# Mutations at a nanobody interface with a colicin D immunity protein domain

The target is a colicin D immunity protein domain-containing protein from Enterobacterales.

Target sequence: MYSKNSVTNLIRLIDEFIHGEISAPTFEVTYMNEWRKYRDFSEKKGISDNDQSYFDRIFTALDVYCSDPDLRDENDFDDDELLNEVIKINKEWLLSKS

Starting nanobody, numbered sequentially along the chain: EVKLVESGGGLVQPGGSLRLSCAASGFTFSNLAMGWYRQTPGKQRDLVADIYTETNIDYGDSVKGRFTISRDNTKNTVYLQMNSLKPEDTAVYYCAAFALGRYLGAYWGQGTQVTVSS

A model of the two together, with the target as the first chain:
């Protein structure tokens, strides 16, 4: 049995990150935790393929994010690049729902 | 009940200026992502400008350098200053708000006509 709380928590974290209430490193840790709960303990009932794609795209953006400038390579996102990508994904998702 | 109220459209000569305003009401939070889109008959709505924070602003390529988006965070109101207007800027301009959480969704105003013509 999966919880609607996991979906609500993922959306809340995205909202907090976009509005600067949590940092990119904090967003990485907390979103990945909630994503694993959603993935590992949820059947995908009750959300559309479009919504699933949205959360997956956020995960993919985080997968290329590196918070440590000393470890980051040219193909990794920094904090600002992550923010811009998440904002783009969010806007596209909300537009597609209308 | 979420509501977006647009104002400031009209008829203007090429090279002229207009300022659009859009106020959002019915949200329980003050920091709302907002923007402007425009549409000509038979086409999809195109991005003109949106603003998530004072430092996270995006412009459509055709308006960059001529249009400026700004916001008043105390009123959840966004402004579009349109300078150096061209005939190709003629369109219906829609205010948009993008909410997560309790008010999840994309919200649109009624549209305001901007006509740039000699």

All structures and binding outcomes described here are computed rather than measured.

## D50→L + G105→S

The first candidate combines D50→L in the binder's CDR2 with G105→S in CDR3, and the modelled interaction gets weaker. Binder D50 originally forms a salt bridge with target K91, while G105 only grazes target L94. The mutant cannot be placed reliably on the target. Leucine cannot pair with lysine's charge, a plausible cause, although the serine may contribute. The starting design remains the running best.

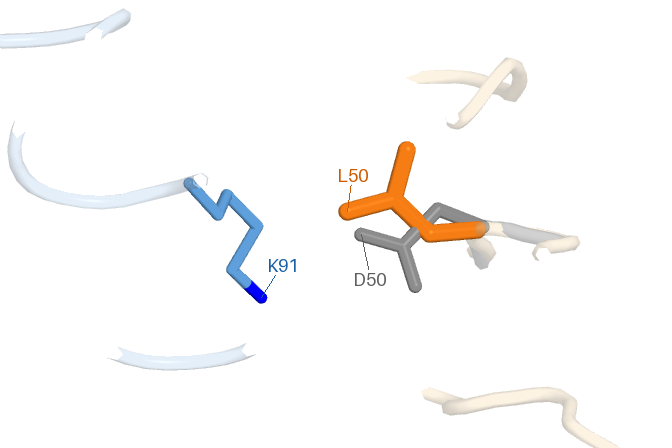
D50→L beside target K91, with the old side chain in gray, the new one in orange and target residues in blue. These views use one predicted model apiece and draw its polar contacts as dashes; the text goes by what most predictions agree on, which may be fewer bonds.

## N31→R

With N31→R in CDR1, predicted affinity increases. The asparagine hardly reaches target H19, whereas arginine lies against it, makes a backbone hydrogen bond to it and forms salt bridges with target D15 and E21. A long, positive side chain appears well suited to this acidic pair. Elsewhere, binder Y52 trades target I18 for K91, and binder A106 loses its packing against target L94. R31 is carried forward.

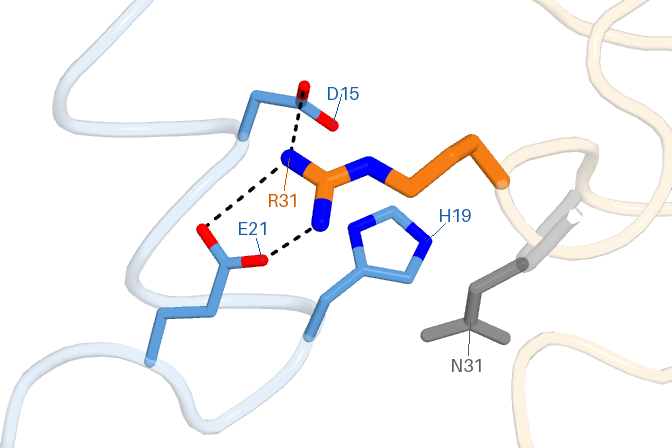
N31→R with target D15, H19 and E21.

## R31→N + N56→S

Pairing the reversion R31→N with N56→S in CDR2 gives a poorer predicted binder. Its pose is uncertain, but asparagine cannot keep the salt bridges to target D15 and E21. Binder N56, which hydrogen-bonds to target N84 and rests on I87, is also shortened. Either change could matter, and neither is kept.

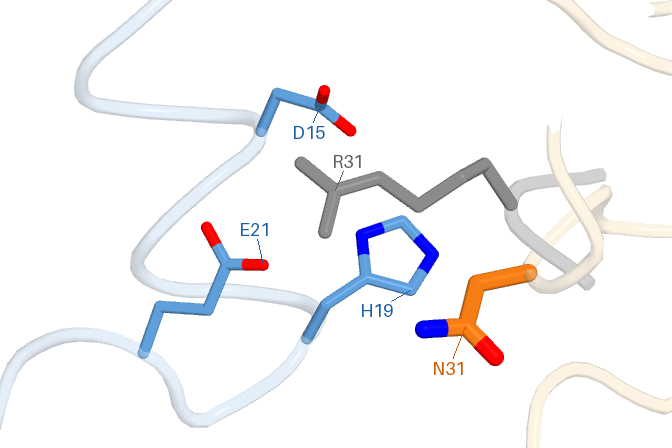
R31→N near target D15, H19 and E21.

## D50→Y + L100→R

When D50→Y accompanies L100→R in CDR3, computed binding goes down sharply. In the running best, binder L100 sits among target I11, I14, D15, N90 and L94. Arginine would bring charge into this largely nonpolar patch, while tyrosine gives up the salt bridge to target K91. With no dependable pose, both explanations remain inferences, and the pair is discarded.

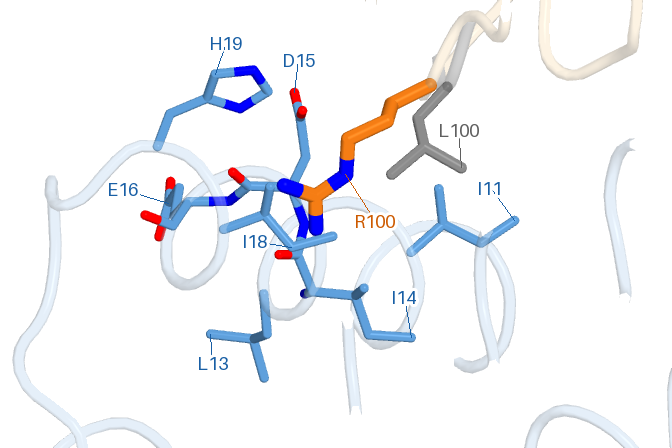
L100→R among target residues including I11, I14, D15 and I18.

## A99→G

The CDR3 mutation A99→G is inferior by the score. Alanine and glycine both merely brush target L94, so the contacts do not explain the difference. Glycine may make the loop more flexible and costlier to order. The running best keeps its alanine.

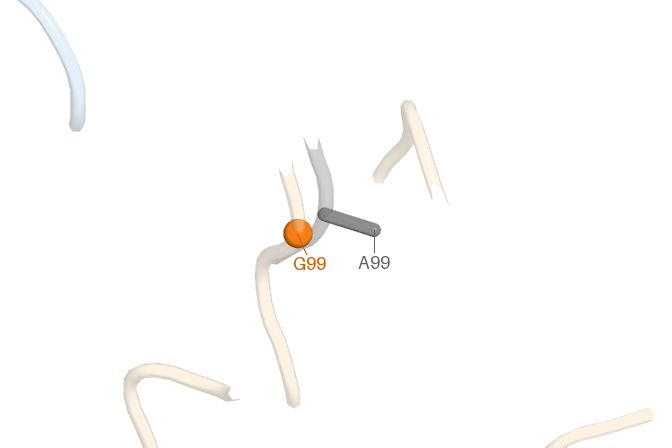
A99→G, with no target residue close enough to be drawn.

## L100→H

With L100→H alone, predicted affinity decreases. Leucine's contacts include target I11, I14 and L94, whereas the histidine variant has no well-defined placement. A flat, polar ring probably matches these aliphatic side chains less well, and leucine stays.

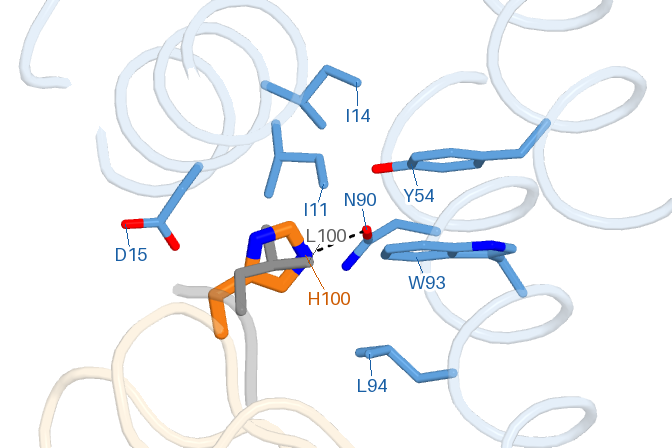
L100→H with target residues including I11, I14, N90 and L94.

## D50→W + Y52→W

Two CDR2 mutations, D50→W + Y52→W, make the modelled interaction much weaker. Binder D50 pairs with target K91, and binder Y52 lies against target I87 and K91 while hydrogen-bonding to the latter's backbone. The new contacts cannot be assigned. Two bulky indoles may crowd this surface as well as removing the charge pair, and neither is retained.

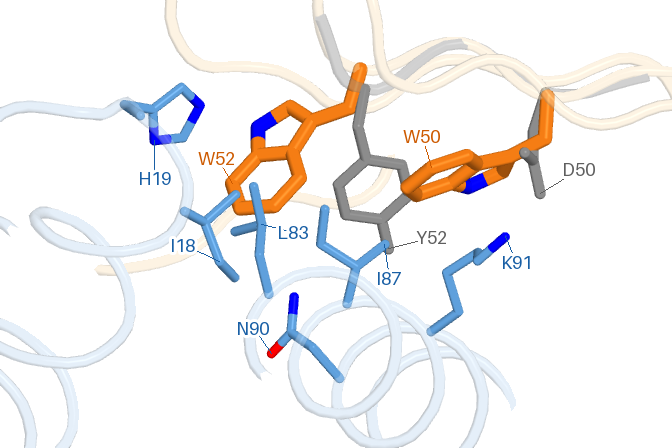
D50→W + Y52→W near target I18, I87, K91 and their neighbors.

## L104→E + G105→Y

The CDR3 candidate L104→E + G105→Y is a better predicted binder. Binder L104 rests on target W93, whereas E104 only skims target L94 and K97. Position 105 moves the other way, from glycine's marginal contact with target L94 to a tyrosine lying against target K97 and S98. The ring plausibly adds useful surface, and glutamate may suit the nearby lysine, but their contributions are not separated.

The pose also shifts. Binder R31 gains a hydrogen bond to target H19, and binder F98 gains contact with target K91. Binder Y52 returns from target K91 to I18, and binder L100 leaves target I11 and D15. Both mutations join R31 in the running best.

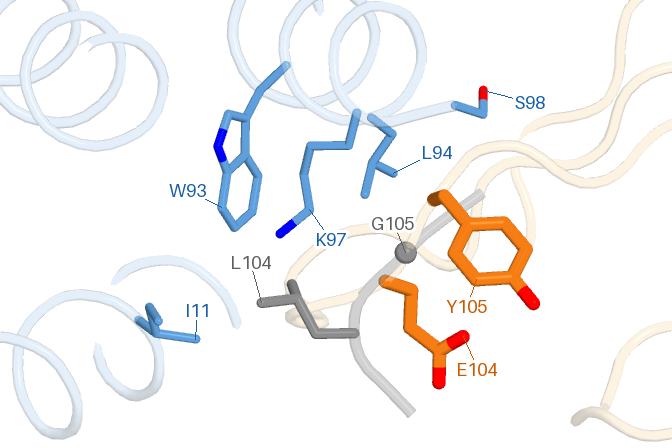
L104→E + G105→Y with target I11, W93, L94, K97 and S98.

## R31→N + E104→I

After R31→N + E104→I, predicted affinity decreases steeply. Binder R31 engages target D15, H19 and E21, while E104 makes only glancing contacts with target L94 and K97. That imbalance points to the lost arginine, although a double mutant with an unresolved pose cannot establish the cause. The running best is unchanged.

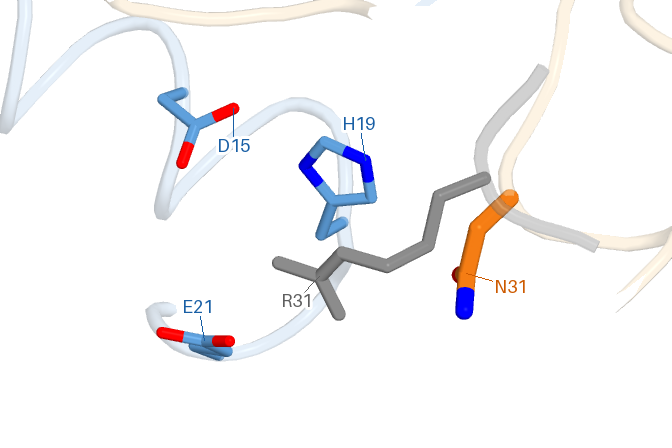
R31→N beside target D15, H19 and E21.

## Y52→V + F98→W

Combining Y52→V in CDR2 with F98→W in CDR3 yields a far poorer predicted binder. Binder Y52 covers target I18 and I87, and binder F98 fits against target K91, L94 and L95. Valine may be too short for the first site, or tryptophan too large for the second. No trustworthy pose distinguishes these possibilities, and both mutations are dropped.

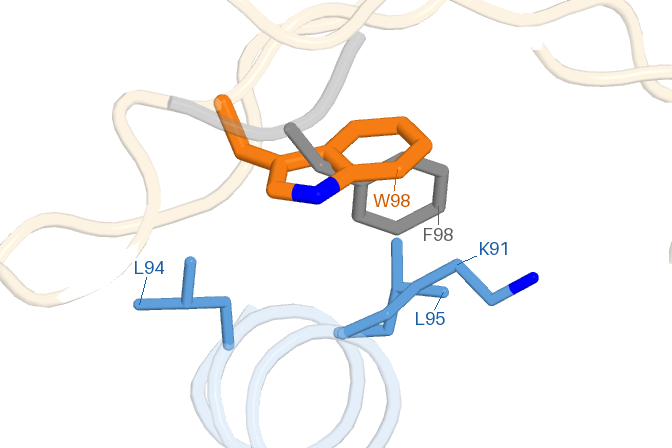
F98→W with target K91, L94 and L95.

## R31→N

On its own, R31→N sends computed binding far down. The complex is no longer modelled with confidence, and here the loss belongs to one mutation. It supports the inference that arginine's salt bridges to target D15 and E21, together with its contact with H19, anchor CDR1. R31 stays.

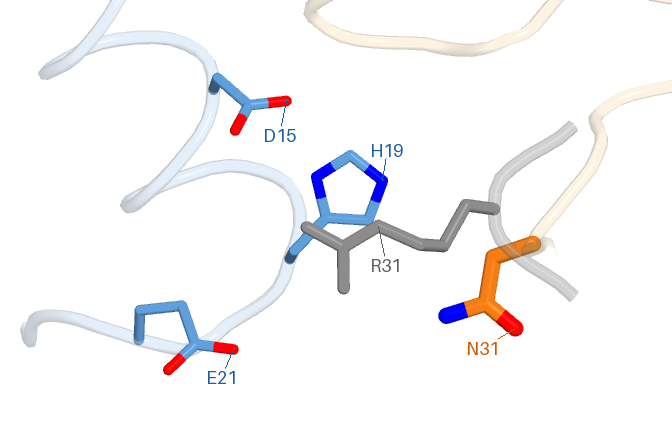
R31→N and target residues D15, H19 and E21.

## R31→S

R31→S is likewise far inferior to the running best by the score. Serine can form hydrogen bonds, but it has neither the charge nor the reach to bridge target D15 and E21, and no clear binding mode emerges. Polarity alone seems insufficient, so serine is not adopted.

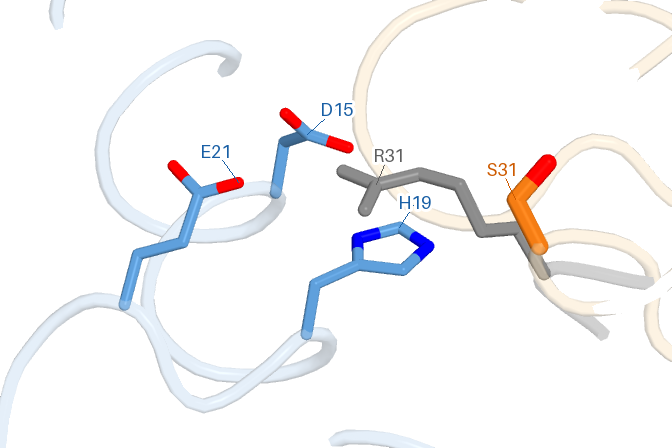
R31→S with target D15, H19 and E21.

## G101→I

With G101→I in CDR3, the modelled interaction gets much weaker. Binder G101 makes a backbone hydrogen bond to target N90, and the mutant's contacts are uncertain. A branched side chain may obstruct this close approach or disfavor a backbone shape that glycine allows. Glycine is retained.

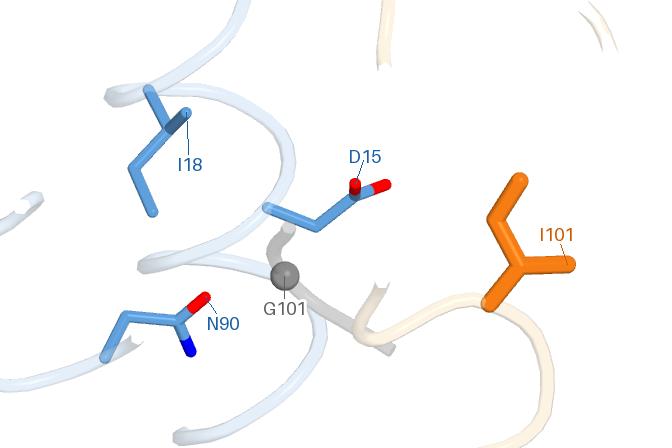
G101→I near target D15, I18 and N90.

## R31→A + G101→M

For R31→A + G101→M, predicted affinity decreases greatly. Alanine removes the charge facing target D15 and E21, and methionine adds bulk where the binder's backbone meets target N90. The candidate lacks a reliable pose and is set aside. Because losing arginine could suffice, it does not show whether position 101 tolerates an unbranched side chain.

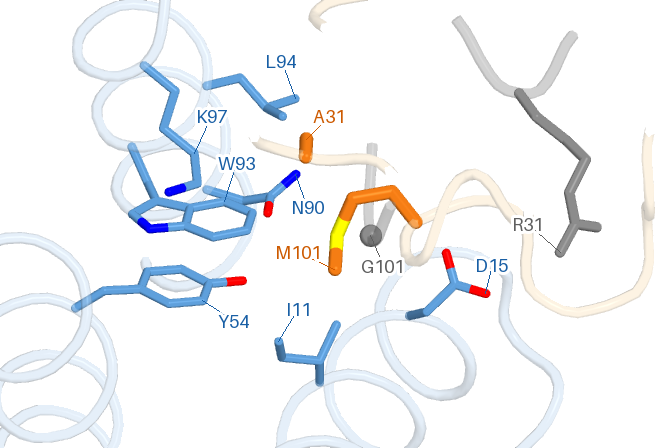
R31→A + G101→M with target residues including D15, N90, W93 and L94.

## L100→H

L100→H, now made alongside E104 and Y105, gives a much poorer predicted binder. In the shifted pose, binder L100 leans on target I18, while the histidine variant again cannot be positioned with confidence. Leucine is preferred in both settings, which suggests that its nonpolar character or shape matters even as its partners change. It is kept.

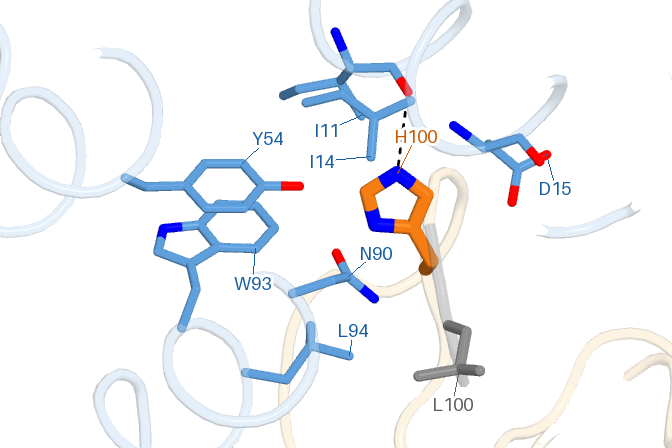
L100→H among target residues including I11, I14, W93 and L94.

## A33→V + E104→D

A33→V in CDR1 comes with E104→D in CDR3, and computed binding goes down sharply. Binder A33 scarcely meets target K91, and binder E104 lies at the fringe of target L94 and K97. These sparse contacts do not explain so large a loss, and the mutant's pose is undetermined. Neither mutation is carried forward.

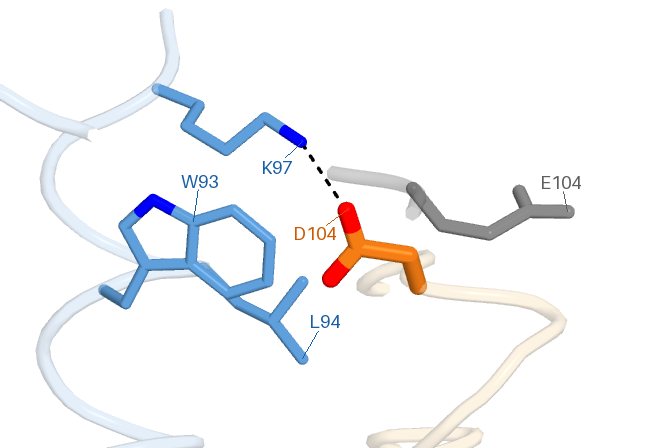
E104→D beside target W93, L94 and K97.

## Y52→F + A99→P

With Y52→F in CDR2 and A99→P in CDR3, the modelled interaction gets much stronger. Binder F52 keeps tyrosine's contacts with target I18 and I87 and adds H19. P99, like alanine, only brushes target L94. Its neighbor L100 gains a backbone hydrogen bond to target H19 and packing against N90, while binder R31 loses its hydrogen bond to target H19.

Removing the hydroxyl may let the ring settle against the isoleucines, and proline may hold CDR3 in a suitable shape. The latter would fit the loss seen with flexible glycine at 99, but neither mutation is tested alone. Both enter the running best.

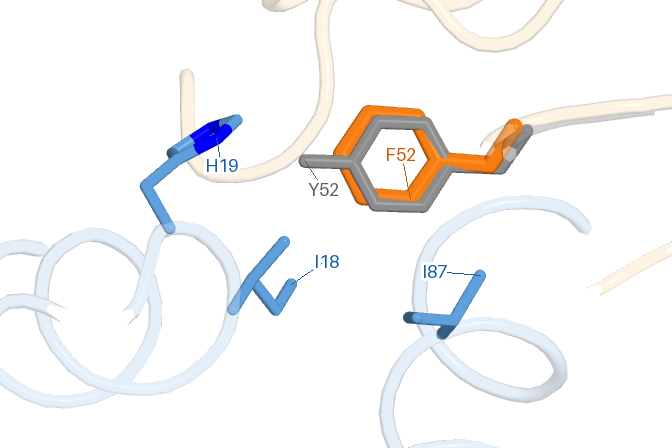
Y52→F with target I18, H19 and I87.

## N56→S + Y105→G

The candidate N56→S + Y105→G is inferior by the score. In CDR2, serine loses asparagine's hydrogen bond to target N84 and its packing against I87, leaving only faint contacts. In CDR3, glycine gives up the ring's packing against target K97 and S98, and binder A106 also loses its packing on target L95. Thinner contact at both sites probably contributes, and the pair is not kept.

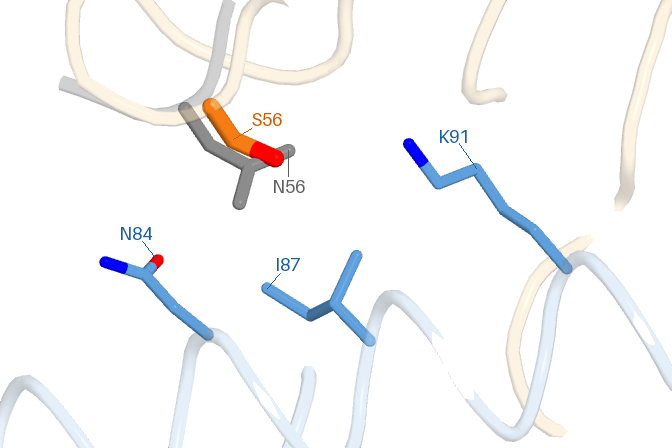
N56→S near target N84, I87 and K91.

## The resulting design

The overall best carries N31→R + Y52→F + A99→P + L104→E + G105→Y. It is a far better predicted binder than the starting nanobody, and its interface is modelled with confidence.

Final sequence: EVKLVESGGGLVQPGGSLRLSCAASGFTFSRLAMGWYRQTPGKQRDLVADIFTETNIDYGDSVKGRFTISRDNTKNTVYLQMNSLKPEDTAVYYCAAFPLGRYEYAYWGQGTQVTVSS

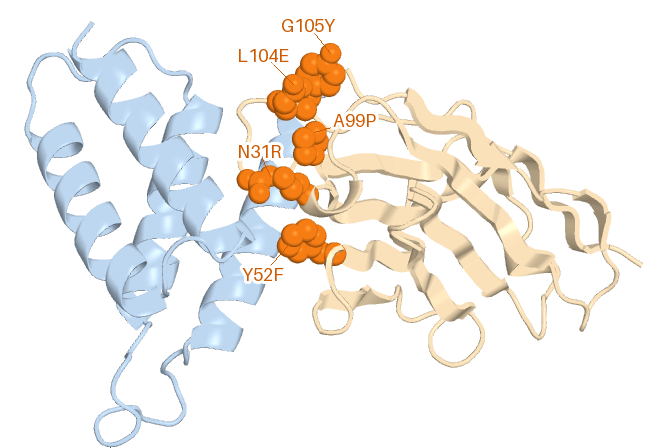
The whole final complex, with the target in pale blue, the binder in pale orange and side chains that differ from the start as orange spheres.

## What the predictions favor

The clearest preference is for arginine at binder position 31, whose long, positive side chain spans target D15 and E21 beside H19. In CDR2, the predictions favor an acid at 50 opposite target K91, phenylalanine at 52 against target I18, H19 and I87, and asparagine at 56 reaching target N84. These CDR2 preferences all rest on paired mutations.

In CDR3, single mutations support nonpolar leucine at 100, now against target I18, I87 and N90, and glycine at 101, whose backbone bonds to target N90. Paired mutations favor phenylalanine at 98 against target K91, L94 and L95, proline at 99, and glutamate at 104 together with tyrosine at 105 over target K97 and S98.

Other modelled contacts remain untested by mutation. Binder D58 forms a second salt bridge with target K91, and binder Y103 lies among target I11, W93 and K97 while hydrogen-bonding to target D51. Binder A106 and framework residue W108 cover target L95.

The predictions disfavor shorter, neutral residues at binder position 31, histidine at 100, isoleucine at 101 and glycine at 99. Less directly, they argue against replacing the acid at 50 or putting a charge at 100. Overall, they favor matched charges on either side of closely fitted nonpolar contacts with the target's helices.